A serine midway along a strand in the cadherin domain of human Cadherin-23 marks this site: the starting nanobody pairs with its backbone and also reaches it with a tyrosine.

Target: LNPIQTVSVLESAEPGTVIANITAIDHDLNPKLEYHIVGIVAKDDTDRLVPNQEDAFAVNINTGSVMVKSPMNRELVATYEVTLSVIDNASDLPERSVSVPNAKLTVNVLDVNDNTPQF

Starting nanobody: DVQLVESGGGLVQPGGSLRLSCAASGFTFSNYAMGWFRQAPGKEREFIGAILRSGGHTYYEVSEKGRFTISRDNSKNTLYLQMNSLRPEDTAVYYCAAGENTGYVVRYVYWGQGTLVTVSS

Predicted starting complex, target first:
């Protein structure tokens, strides 16, 4: 599992927009892996932390596709750091094991009006 | 294989100007969105701005708007960053990156090695 991915996303991207795929290509192992977001750090234009952003993104548990979950607002959050993990899921078992280092996704939010002409 | 090589960095006085170039090879430059990033000592890498494939749409971090201009010349496979009114806070290693663009999203897949800009008297 590698590594750091960086994306830029227009703030007008609707919930459900896929912004990245955290594929465990390094794994070559097991199609039964689960993908989970384990943390989101959000910062505004002045590099100050913006709290309560844990619902900003979701990840498809089976495919690792990361999507927008809550509408973004560039004036509130300029940058997100999303930390993801991969866990081994043995369905129907009472316990799961985790054996994989975290992946990170940096999201730079773009102002929809930054280069939009006025009519 | 794929290469992005930044150039044009150096020492410049406060208030000065500098033009960075990013030469691309090993891929079809005109099919990629491009971005500029920088990393100051002890800080995390930060986004400066991006330019779409055709060069007609540019996006800038708010703090840099008006001082920095991103442009590209697809016939020369080259990305540019014009920096004006430079301040000591602009001292950083500057990186270019090439990104796959899918609708609302640019995903940066190729990165240069960086060029150092020092703004100091």
């Amino acid at each position: 599992l590698n590594p750091i991915q960086t994306v830029s996303v227009l703030e007008s991207a609707e919930p459900g927009t896929v912004i990245a795929n955290i594929t465990a290509i390094d794994h070559d192992l097991n199609p039964k892996l689960e993908y989970h977001i384990v943390g989101i750090v959000a910062k505004d234009d002045t590099d100050r932390l913006v709290p309560n952003q844990e619902d900003a993104f979701a990840v498809n548990i089976n495919t690792g596709s990361v999507m927008v979950k809550s509408p973004m607002n560039r004036e509130l959050v300029a940058t997100y750091e999303v930390t993801l993990s991969v866990i081994d899921n043995a369905s129907d078992l009472p316990e799961r094991s985790v054996s994989v280092p975290n992946a990170k996704l940096t999201v730079n939010v773009l102002d929809v009006n930054d280069n939009t002409p006025q009519f | 294989d794929v290469q992005l090589v930044e150039s044009g960095g150096g020492l410049v006085q406060p208030g000065g100007s500098l033009r960075l170039s990013c030469a691309a090879s090993g891929f079809t430059f005109s099919n990629y969105a491009m971005g500029w990033f920088r990393q100051a000592p002890g800080k995390e890498r930060e986004f400066i701005g991006a330019i779409l494939r055709s060069g007609g749409h540019t996006y800038y971090e708010v703090s840099e708007k008006g001082r920095f201009t991103i442009s590209r010349d697809n016939s020369k496979n080259t990305l540019y960053l014009q920096m004006n009114s430079l301040r000591p806070e602009d001292t950083a290693v500057y990186y270019c990156a090439a990104g796959e663009n899918t609708g609302y999203v640019v995903r940066y897949v190729y990165w240069g090695q960086g060029t150092l800009v020092t703004v100091s008297s």

That serine is target S8, with each chain numbered sequentially rather than by an antibody scheme. The binder's CDR3 runs alongside the strand, its Y104, V106 and Y108 making backbone hydrogen bonds with target L10, S8 and T6. All structures, gains, losses and ties here are computed, not measured. Each variant is built on and compared with the incumbent, the best design so far.

Problem: What is the expected binding outcome of H57N+Y108S?

Solution: Probably greatly diminished binding. In the incumbent, CDR3's Y108 lies across target T6, V7 and S8 and hydrogen-bonds to S8, while CDR2's H57 only grazes target N115. The variant finds no reliable placement. Losing the ring is the likelier cause, though the swaps are not separated. The start remains the incumbent.

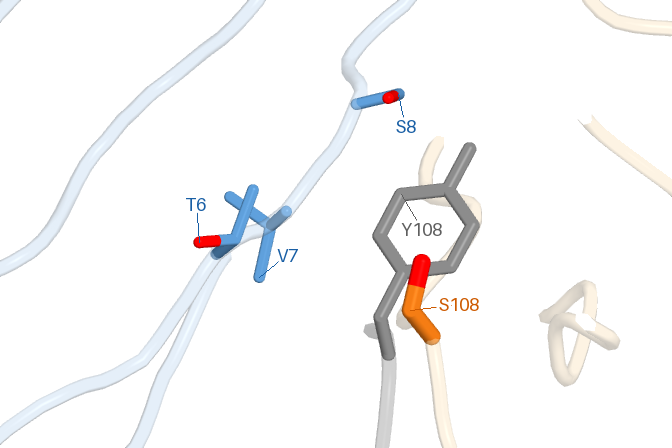
Y108S, with the old side chain in gray, the new one in orange and target T6, V7 and S8 in blue. In every panel, a dashed line is a polar contact in that particular model; a bond that most other predictions lack is treated as absent in the text.

Problem: Is H57S+Y108F bad news for binding?

Solution: Yes, it is predicted to be very bad news, and the incumbent stays. Again no trustworthy complex emerges. Phenylalanine keeps the ring but lacks the hydroxyl, suggesting that the hydrogen bond to target S8 matters. However, binder H57 is replaced here too and may share the blame.

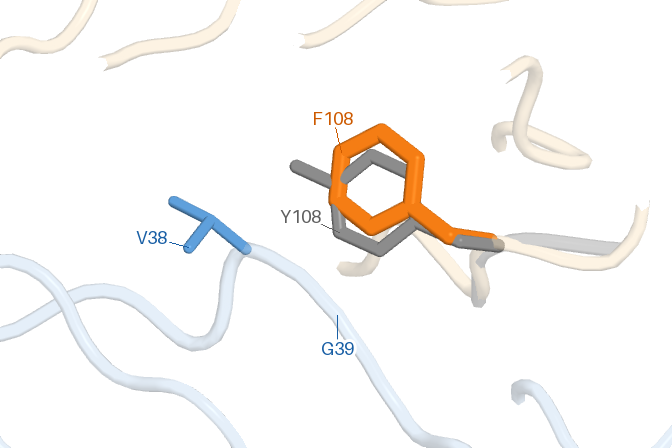
Y108F near target V38 and G39, with the old binder superimposed on the new pose.

Problem: Say whether N101E+R107N hurts or helps binding.

Solution: It is predicted to help greatly, and both swaps are carried forward. Binder N107 keeps the arginine's contact with target V7 and adds a hydrogen bond to target Q5, a natural partnership between amides. Binder H57 also settles against target N115. Position 101 in CDR3 has no lasting contact before or after, but neither swap can be credited alone.

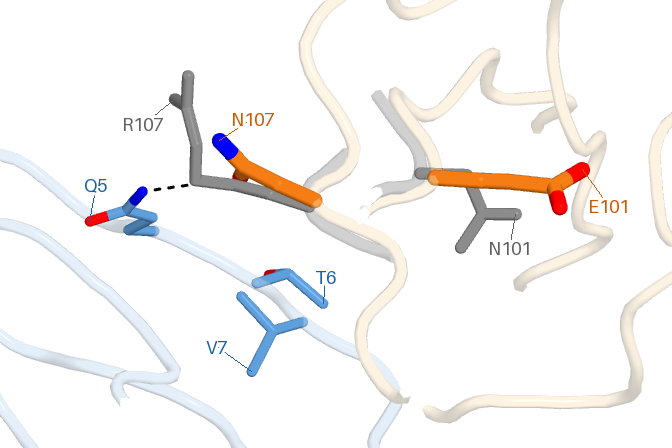
N101E+R107N, with target Q5, T6 and V7.

Problem: Does V106I+N107P make this a weaker binder?

Solution: Not weaker, just about equivalent in the prediction, so neither swap is kept. Binder I106 retains the backbone bond to target S8 and adds packing there. P107 gives up the bond to target Q5 and merely brushes T6 and V7. A gain and a loss may cancel, although contacts also shift elsewhere.

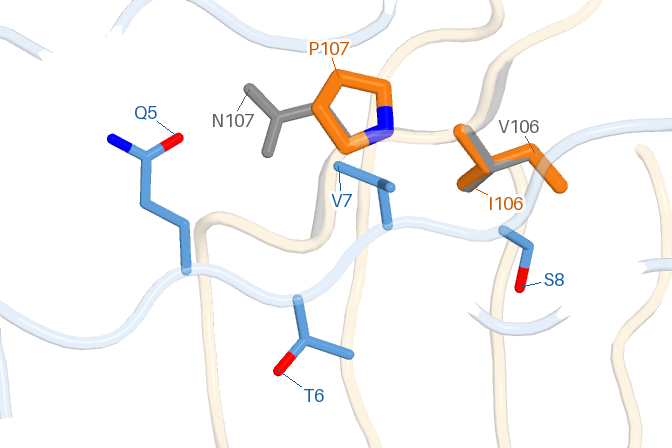
V106I+N107P beside target Q5, T6, V7 and S8.

Problem: Would V106Q+N107H likely compromise the binder's hold on the target?

Solution: Yes, the modelled hold suffers severely, and the incumbent stands. Binder V106 pairs with target S8 and N107 bonds to target Q5, whereas the variant has no dependable bound arrangement. Glutamine lacks the β-branching that helps valine and isoleucine favor an extended strand, which may undermine the pairing. The histidine could also contribute.

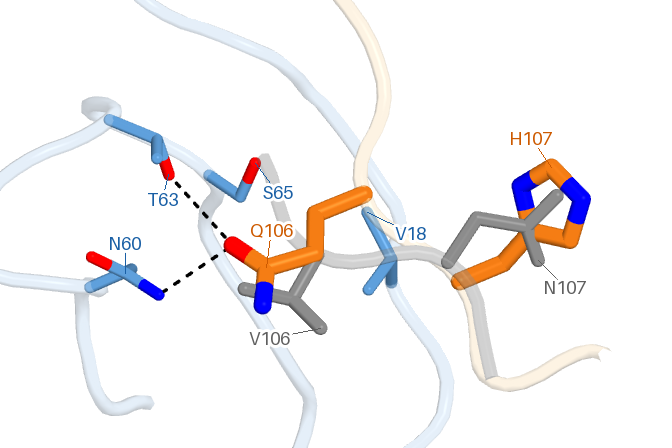
V106Q+N107H near target V18, N60, T63 and S65, with the old binder superimposed on the new pose.

Problem: Briefly: V106I+N107R and binding?

Solution: A slight predicted improvement, making this the incumbent. Binder I106 again adds packing against target S8, while the restored R107 rests on target V7 without the bond to Q5. Isoleucine's extra carbon plausibly improves the fit while preserving the strand. The asparagine is evidently dispensable, which cautions against crediting it with the earlier large gain.

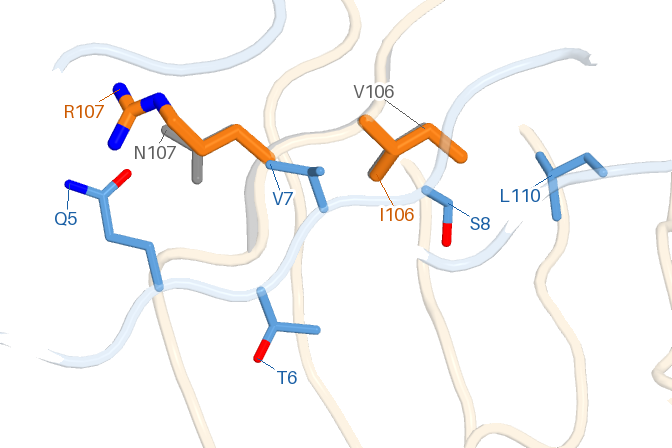
V106I+N107R with target Q5, T6, V7, S8 and L110.

Problem: What is the expected binding outcome of L52T+S54D?

Solution: Probably slightly improved binding, and both swaps join the incumbent. Neither CDR2 position touches the target consistently, before or after. The loop becomes more polar, but the contacts do not explain the gain.

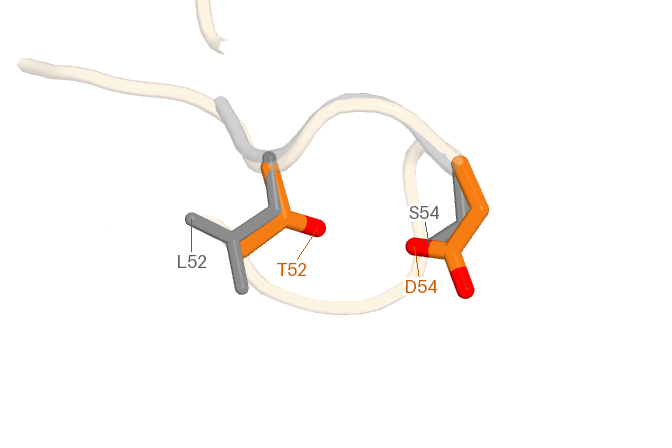
L52T+S54D, with no target residue near enough to draw.

Problem: May I ask whether R53W+V109D is bad news for binding?

Solution: Yes, predicted binding falls, and the swaps are dropped. Binder positions 53 in CDR2 and 109 in CDR3 lack stable target contacts in either form, and the decline comes despite a new salt bridge from binder E44 to target K104. An indirect effect on loop shape is possible, but no contact accounts for it.

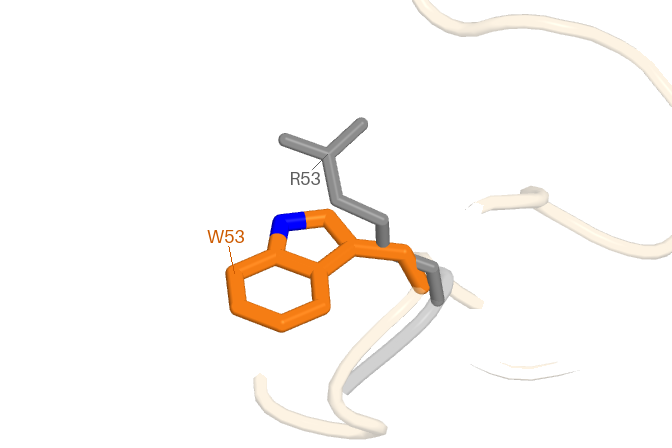
R53W, with no target residue close enough to show.

Problem: Say whether T102S+V109D hurts or helps binding.

Solution: Neither, as computed, so the incumbent is unchanged. Neither CDR3 position engages the target, and new contacts from binder T52 and H57 to target N115, T116 and F119 bring no net benefit. Since V109D is tolerated here, R53W becomes the stronger suspect in the previous variant.

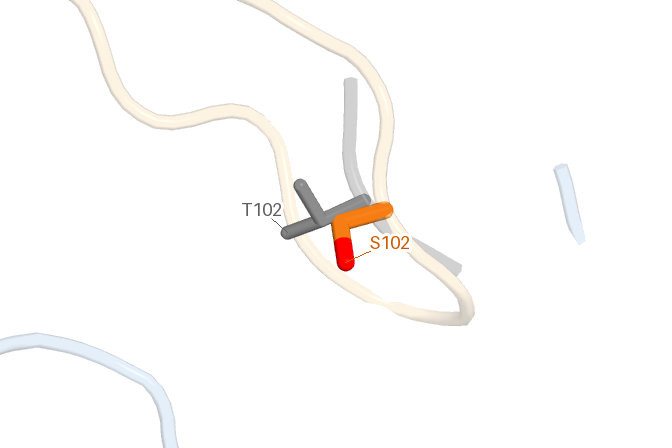
T102S, with no target residue within drawing range.

Problem: Might T102S+R107P make this a weaker binder?

Solution: No, it is expected to be roughly equivalent, and the incumbent stays. Proline trades the arginine's packing on target V7 for a glancing touch, binder 102 still has no steady partner, and CDR2 gains contacts with target T116 and F119. Proline may be tolerated because the backbone pairing uses binder 106 and 108 rather than the residue between them.

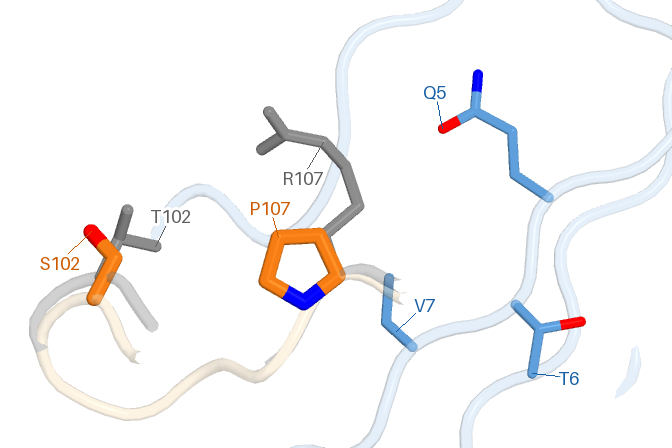
T102S+R107P with target Q5, T6 and V7.

Problem: Would H57K+V109D likely compromise the binder's hold?

Solution: Yes, though the predicted loss is slight; the variant is set aside. Binder K57 reaches target N115, where the incumbent's histidine has no persistent contact, and D109 stays unengaged. Other contacts form, but binder V62 leaves target D45. Given the earlier tie with V109D, lysine is the likelier cause, though its added contact does not show why.

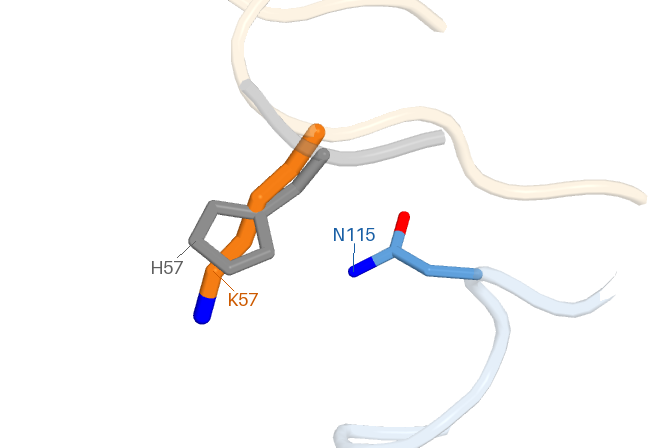
H57K beside target N115.

Problem: Briefly: I106V+R107F and binding?

Solution: The pair is predicted to impair it and is not kept. Binder V106 preserves the backbone bond but loses the packing on target S8, touching target F119 instead. F107 lies against target Q5 and V7, and binder V62 again leaves target D45. The result fits a preference for isoleucine at 106, although a bulky ring beside polar Q5 may also cost something.

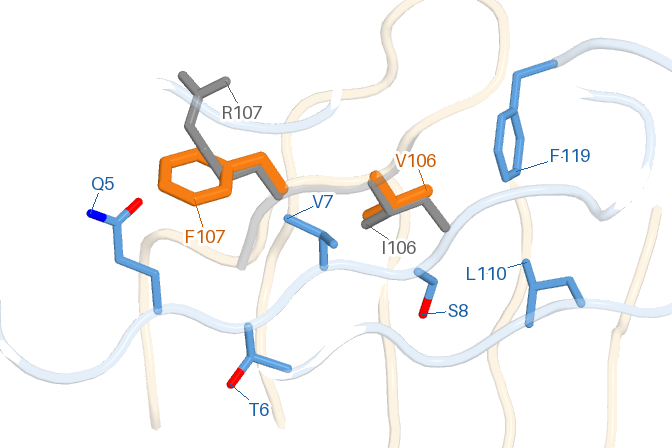
I106V+R107F with target Q5, T6, V7, S8, L110 and F119.

Problem: What is the expected binding outcome of T52L+E101D?

Solution: Probably unchanged binding, so the incumbent remains. Neither position holds a target contact before or after. Elsewhere, binder Y59 bonds to target N115 and binder K65 forms a salt bridge with target D111, to no clear advantage. Aspartate preserves the charge at 101, and the tolerated return of leucine suggests that threonine at 52 is not essential.

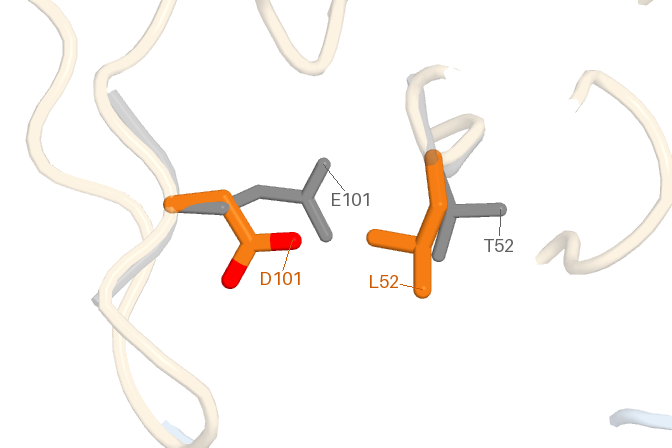
T52L+E101D, with no target residue near enough to appear.

Problem: Is E101F+R107P bad news for binding?

Solution: Neither good nor bad by prediction, and the incumbent holds. Binder F101 gains a hydrophobic contact with target L10 that glutamate lacks, while P107 only skims target T6 and V7. These may offset each other, or both may matter little, since the other proline variants also tie. A negative charge at 101 does not appear necessary.

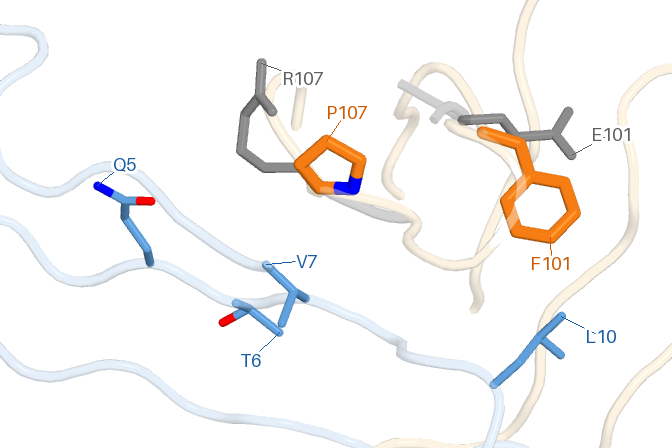
E101F+R107P with target Q5, T6, V7 and L10.

Problem: Say whether V105N+R107I hurts or helps binding.

Solution: It is predicted to hurt badly, and the swaps are rejected. Binder V105 nestles among target V7, V9 and I19, a hydrophobic patch. Asparagine still touches I19 and hydrogen-bonds to the target backbone at V18 and I19, but loses V7 and V9. Those bonds probably fail to repay the cost of burying an amide. I107 keeps the arginine's contact with target V7, so suspicion falls mainly on V105N, although it is not tested alone.

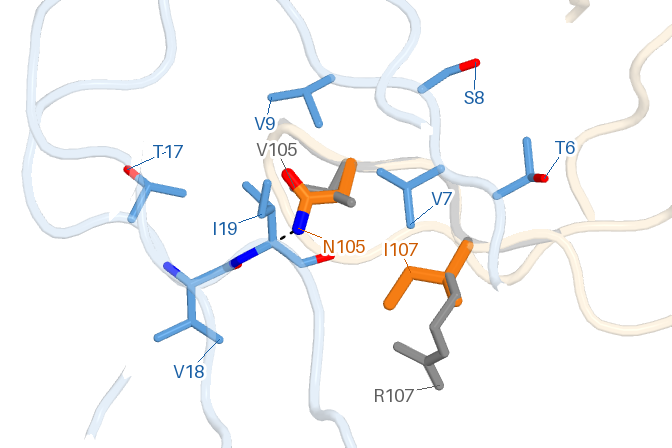
V105N+R107I with target V7, V9, V18, I19 and their neighbors.

The best design overall is the incumbent carrying L52T+S54D+N101E+V106I. It is predicted to bind far better than the start, with a confidently modelled interface.

Final nanobody: DVQLVESGGGLVQPGGSLRLSCAASGFTFSNYAMGWFRQAPGKEREFIGAITRDGGHTYYEVSEKGRFTISRDNSKNTLYLQMNSLRPEDTAVYYCAAGEETGYVIRYVYWGQGTLVTVSS

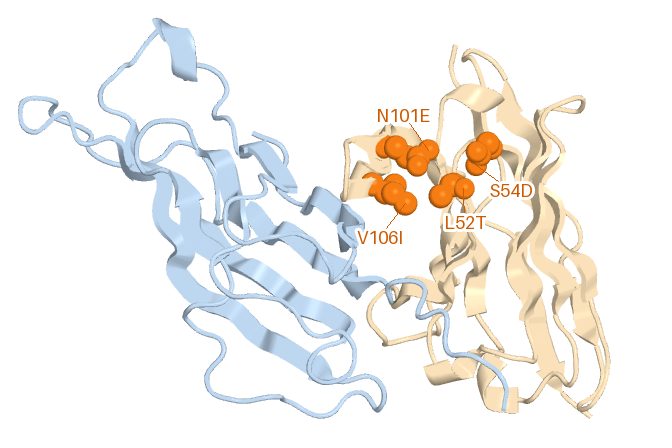
The whole final complex, with the target in pale blue, the binder in pale orange and the side chains that differ from the start as orange spheres.

Against this target, the predictions favor an extended CDR3 whose positions 104, 106 and 108 pair with the backbone of target L10, S8 and T6. The favored side chains are tyrosine at 104 against target L10, S12 and A13, a compact hydrophobe at 105 for the V7, V9 and I19 patch, a β-branched residue at 106, preferably isoleucine, and tyrosine at 108 to cover the strand and bond to S8. Binder 107 is more permissive, accommodating arginine, asparagine or proline.

Support comes from binder residues that, like Y104, are never varied: F37 and W111 on target T6, F47 and Y59 around target L110, V62 on target D45, and E61 in a salt bridge with target R74.

With the caveat that all swaps come in pairs, the predictions argue against polar amides at binder 105 or 106, removing the ring or hydroxyl at 108, and, less firmly, tryptophan at 53, lysine at 57 or an aromatic at 107. They favor preserving the fit along the target strand over collecting extra contacts at its margins.